Designing an antibody against a RelE/StbE family toxin

The target is a bacterial mRNA interferase toxin of the RelE/StbE family, part of a type II toxin-antitoxin system.

Target sequence: MQARWLRKALRNLEQAHDYIAKDDPEAAIRTALKIQVAVEQLVQFPLMGRVGRVKGTRELVIANTPYFVVYRLKDNTVEILRVLHTSRRYPD

Starting antibody Fv: VH: QVQLQQSGAELSKPGASVKMSCKASGYLFTLYFMHWIKQRPGQGLEWIGYILPYNGQTEYNQNFKDKATLTADKSSSTAYMELSSLTSEDSAVYYCAREKLPGLYWGQGTTLTVSS VL: DIQLTQSPSSLAVSAGDNVTMSCKSSQSLLDTEDGDNDLAWYQQKPGQSPKLLIYWATNRDSGVPDRFTGSGSGTDFTLTISRVQVEDLAIYYCHQSYDPMTFGGGTKLEIK

The site spans a helix running through target R7, K8, L10, R11 and E14, a helical stretch bearing Q36 and E40, strand residues R4, W5 and R82, and loop residue R88. Numbering is sequential along each chain, and antibody residues are marked VH or VL. All structures and binding effects here come from computation, not measurement. Each mutant is built on the best design so far and compared with it.

Q: What does VH L52T do in CDR-H2?

A: It is predicted to diminish binding and is discarded. Leucine rests against target W5 and L10, whereas threonine makes no lasting contact. The shorter, more polar side chain probably leaves this hydrophobic patch uncovered.

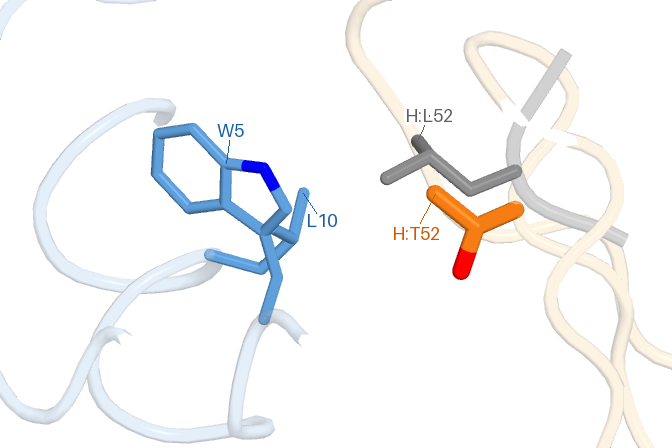
VH L52T beside target W5 and L10, with the old side chain gray, the new one orange and target residues blue. Dashes in these pictures mark polar contacts in a single prediction; the text goes by what most predictions agree on, which may be fewer bonds.

Q: How does VL S97Y, in CDR-L3, fare?

A: Predicted binding stays about the same, so serine remains. Both residues hydrogen-bond to target R7 through their backbone, which may explain why the side chain matters little. Elsewhere, VH L101 loses contact with target Q15.

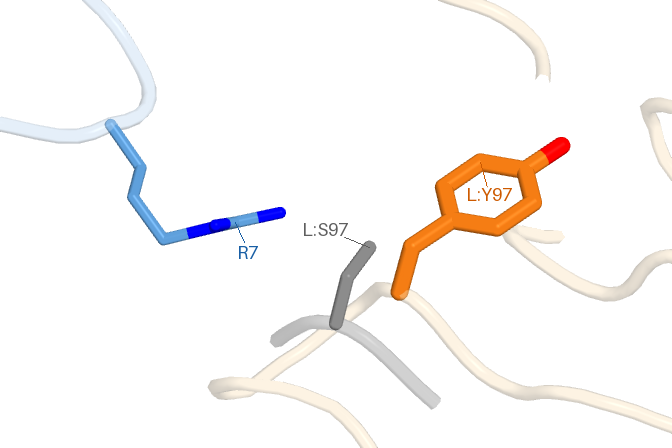
VL S97Y with target R7.

Q: What about VL S97N?

A: This is predicted to leave binding essentially unchanged and is not kept. Asparagine preserves the backbone bond and also leans against target R7, to no evident benefit.

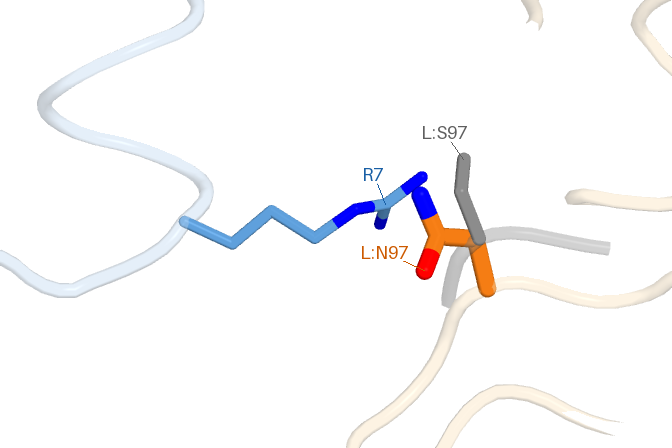
VL S97N with target R7.

Q: What follows from VH F33L in CDR-H1?

A: The mutation is predicted to boost binding and is carried forward. Leucine touches target R7 and L10 just as phenylalanine does, while VL E33 gains a salt bridge to target R88. The local contacts do not explain the gain.

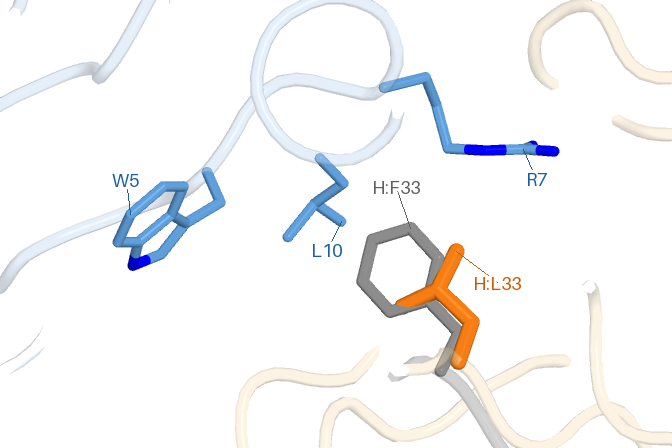
VH F33L near target W5, R7 and L10.

Q: How does VH Y32D + L101F compare?

A: Little change in binding is predicted, and neither mutation stays. In CDR-H1, aspartate gives up tyrosine's contact with target E14. In CDR-H3, phenylalanine keeps the backbone hydrogen bond to E14 but loses leucine's packing against target R11, E14 and Q15. VH L31 trades target H17 for Q36, and other contacts lapse, so the even result is hard to explain.

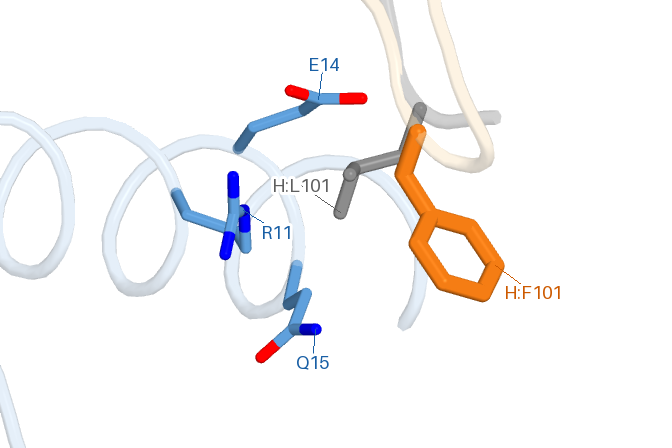
VH L101F with target R11, E14 and Q15.

Q: What is the effect of VH K100N in CDR-H3?

A: Predicted binding holds about steady, and lysine stays. Its salt bridge to target D18 disappears, with asparagine only grazing E14 and D18. That bridge seems to contribute little, as is common for ion pairs exposed to water.

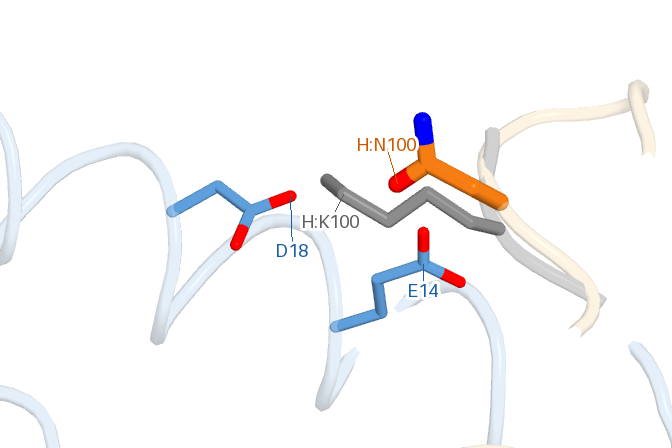
VH K100N near target E14 and D18.

Q: And VH K100R?

A: This too is predicted to make little difference and is set aside. Arginine retains the charge but finds no stable partner on the target. VH L101 loses its backbone bond to target E14, and VH E99 comes close to that like-charged residue, without a clear net cost.

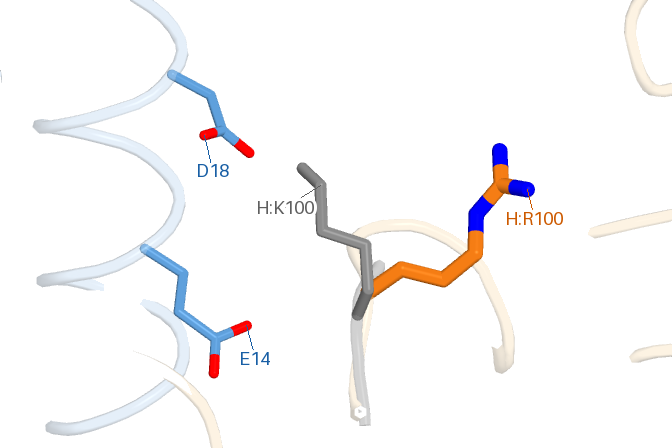
VH K100R near target E14 and D18.

Q: What happens with VL E33R + S97Q?

A: The pair is predicted to diminish binding and is dropped. In CDR-L1, glutamate's salt bridges to target R82 and R88 give way to an arginine close to the positive target K8, and VL D34 loses its bridge to R88. Glutamine keeps the backbone bond to target R7 but lacks a hydrogen bond that serine makes to R11 in this design. Charge repulsion is the likelier cause, though neither mutation is tested alone.

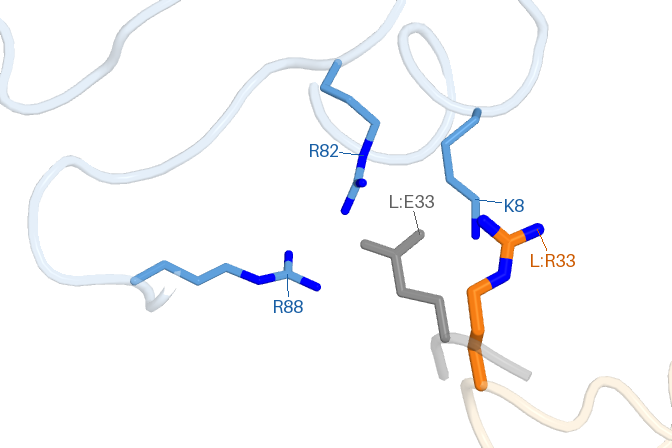
VL E33R among target K8, R82 and R88.

Q: Where does VH Y32F + VL D38L lead?

A: Binding is predicted to be much the same, so the pair is not adopted. Phenylalanine lies against target H17 as well as E14, while leucine in CDR-L1 forfeits aspartate's salt bridge to target R11. VL D99 gains a bridge to target R7, so gains and losses may cancel.

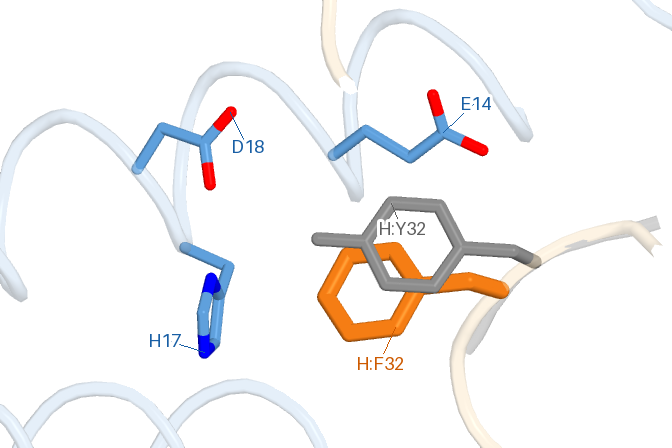
VH Y32F with target E14, H17 and D18.

Q: What does VL D38E do?

A: It is predicted to boost binding and joins the best design so far. Both acids pair with target R11, but glutamate's extra methylene may allow a better angle or distance. The gain comes even though VL E33 loses its bridge to target R88.

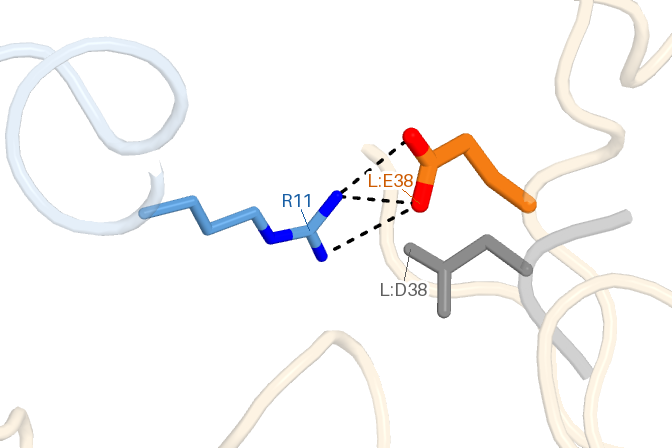
VL D38E with target R11.

Q: How does VH T30K, in CDR-H1, turn out?

A: This mutant is predicted to diminish binding, and threonine is retained. Threonine only brushes target Q36, and lysine only brushes target L33. Such faint contacts leave the loss unexplained.

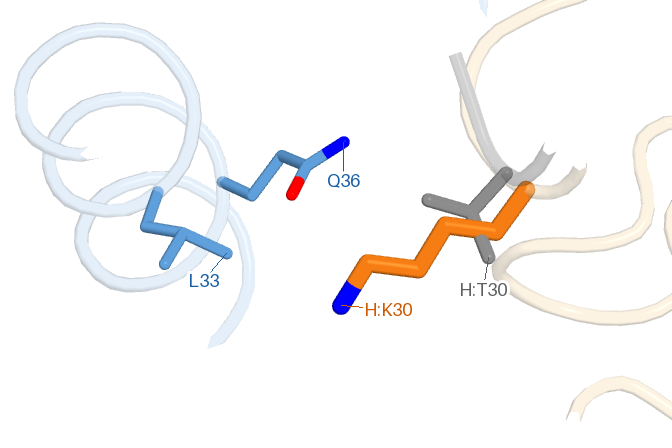
VH T30K near target L33 and Q36.

Q: What comes of VH Y32Q + VL D99A?

A: No appreciable change in binding is predicted, and both are left behind. Glutamine hydrogen-bonds to target E14, replacing tyrosine's packing there and its hydrogen bond to D18. Alanine in CDR-L3 removes a salt bridge to target R7. New contacts from VH L28 to target H17 and from VH Y54 to the target Q36 backbone may compensate.

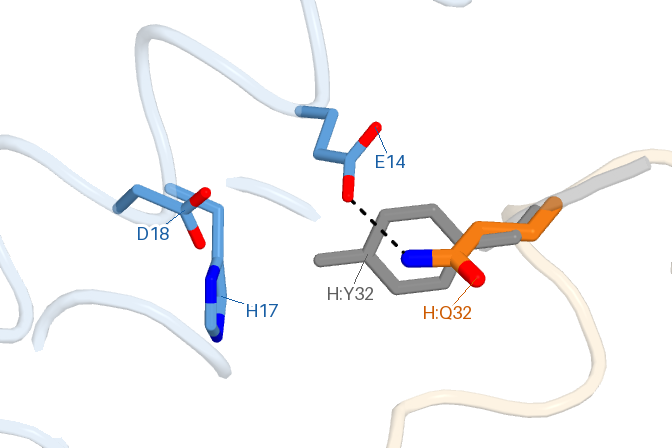
VH Y32Q with target E14, H17 and D18.

Q: What is the result of VH Y54L in CDR-H2?

A: Leucine is predicted to boost binding and is kept. Tyrosine lies along target Q36 and E40, hydrogen-bonding to E40, while leucine sits against Q36 and W5. Nonpolar contact with the tryptophan ring appears to be worth more than the lost hydrogen bond.

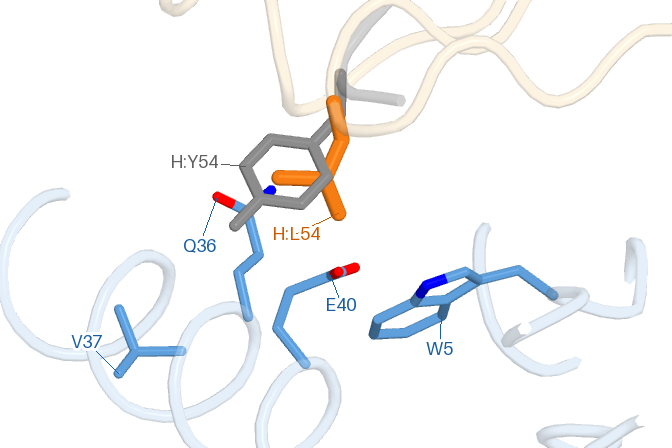
VH Y54L with target W5, Q36, V37 and E40.

Q: How does VH K100G + L101V fare?

A: Together they are predicted to boost binding, and both go forward. Glycine gives up lysine's salt bridges, here to target E14 and D18. Valine loses target Q15 but keeps the packing on R11 and E14 and the backbone bond to E14. Around target R7, VH E99 adds packing and VL P100 a backbone hydrogen bond, while VH L33 loses touch. VH Y50 also hydrogen-bonds to target R4. A trimmer CDR-H3 may seat better, but neither mutation can be credited alone.

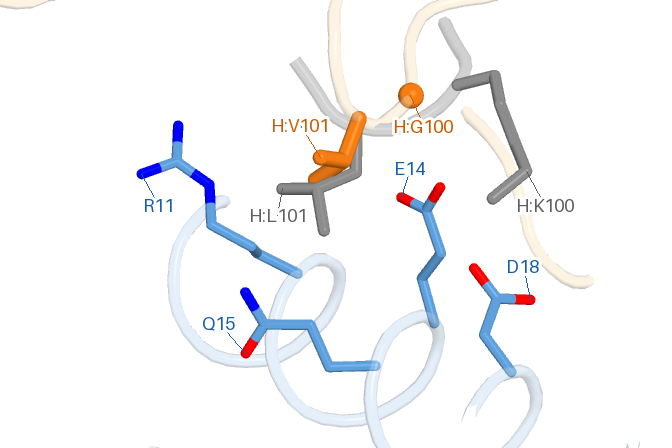
VH K100G + L101V with target R11, E14, Q15 and D18.

Q: What about VH Q57G in CDR-H2?

A: It is predicted to diminish binding sharply and is discarded. Glutamine rests on target R4 and hydrogen-bonds to the backbone of W5, and glycine does neither. VH L52 also loses W5 and VH Y50 loses R4, suggesting that glutamine holds this region against the target strand. New contacts from VH L28 and L31 do not make up for it.

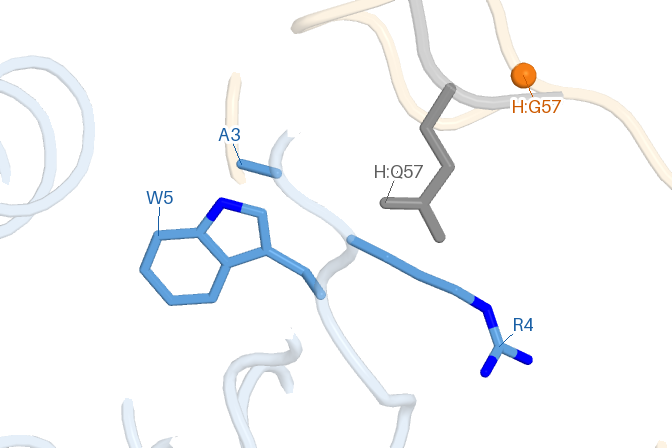
VH Q57G beside target A3, R4 and W5.

Q: What happens with VH Y32H + L33F?

A: This pair is predicted to boost binding and becomes the best design so far. Histidine takes over tyrosine's contact with target E14. The restored phenylalanine reaches target R7 and L10, where leucine now touches only L10. VH V101 gains target Q15, and VL D34 bridges to target R82. Since leucine was favored earlier, either the preference at VH 33 depends on its surroundings or histidine supplies the gain.

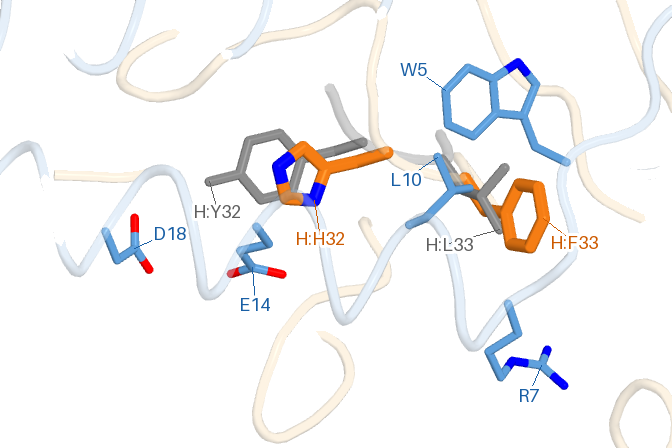
VH Y32H + L33F with target W5, R7, L10, E14 and D18.

Q: What is the effect of VH E99G + VL S97Y?

A: The combination is predicted to diminish binding greatly and is not kept. Glycine in CDR-H3 removes glutamate's salt bridge and packing with target R7, while tyrosine preserves the backbone bond to R7. VL S97Y alone was neutral in the starting design, so losing the glutamate is the probable cause.

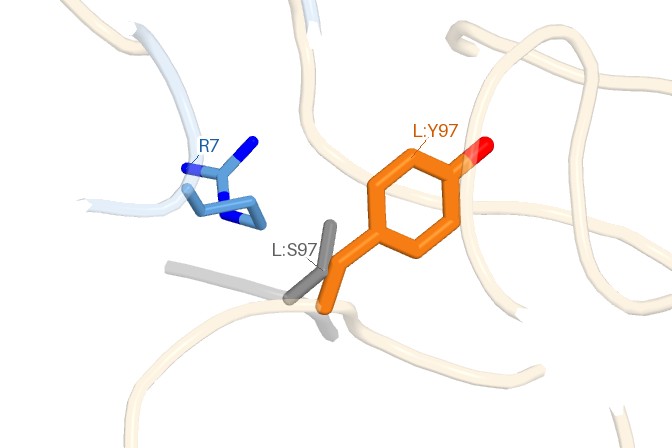
VL S97Y with target R7.

The best design overall carries VH Y32H + Y54L + K100G + L101V and VL D38E, with VH F33 back as it began. It is predicted to bind far better than the starting antibody, and its modelled interface is a confident one.

Final design: VH: QVQLQQSGAELSKPGASVKMSCKASGYLFTLHFMHWIKQRPGQGLEWIGYILPLNGQTEYNQNFKDKATLTADKSSSTAYMELSSLTSEDSAVYYCAREGVPGLYWGQGTTLTVSS VL: DIQLTQSPSSLAVSAGDNVTMSCKSSQSLLDTEDGDNELAWYQQKPGQSPKLLIYWATNRDSGVPDRFTGSGSGTDFTLTISRVQVEDLAIYYCHQSYDPMTFGGGTKLEIK

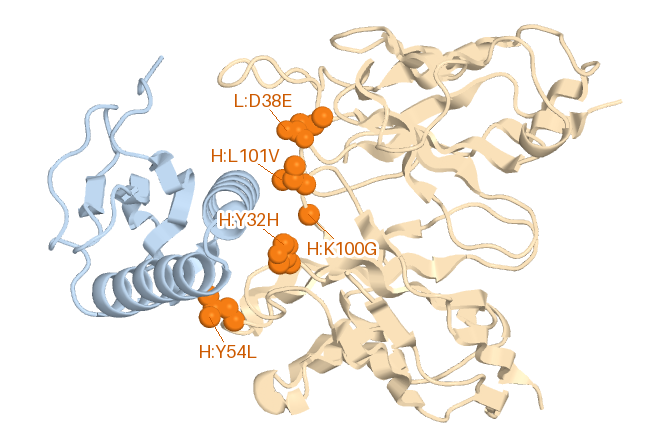
The final complex, with the target pale blue, the antibody pale orange and side chains that differ from the start as orange spheres.

For this target, the predictions favor acidic side chains facing its basic residues: VH E99 at R7, glutamate over aspartate at VL 38 opposite R11, and an acidic CDR-L1 near K8 and R82. They favor hydrophobic cover for target W5 and L10, from leucines at VH 52 and 54 and phenylalanine or leucine at VH 33, along with glutamine at VH 57 to bond with the strand backbone.

Near target E14, the favored design has histidine at VH 32 and a compact glycine and valine at VH 100 and 101, although these were adopted only in pairs and a positive charge at VH 100 seems unnecessary. VL 97 tolerates varied side chains, probably because it contacts the target mainly through its backbone. The predictions argue against threonine at VH 52, lysine at VH 30 and, above all, glycine at VH 57. On the evidence of paired mutations, they also argue against arginine at VL 33 and against removing the acid at VH 99.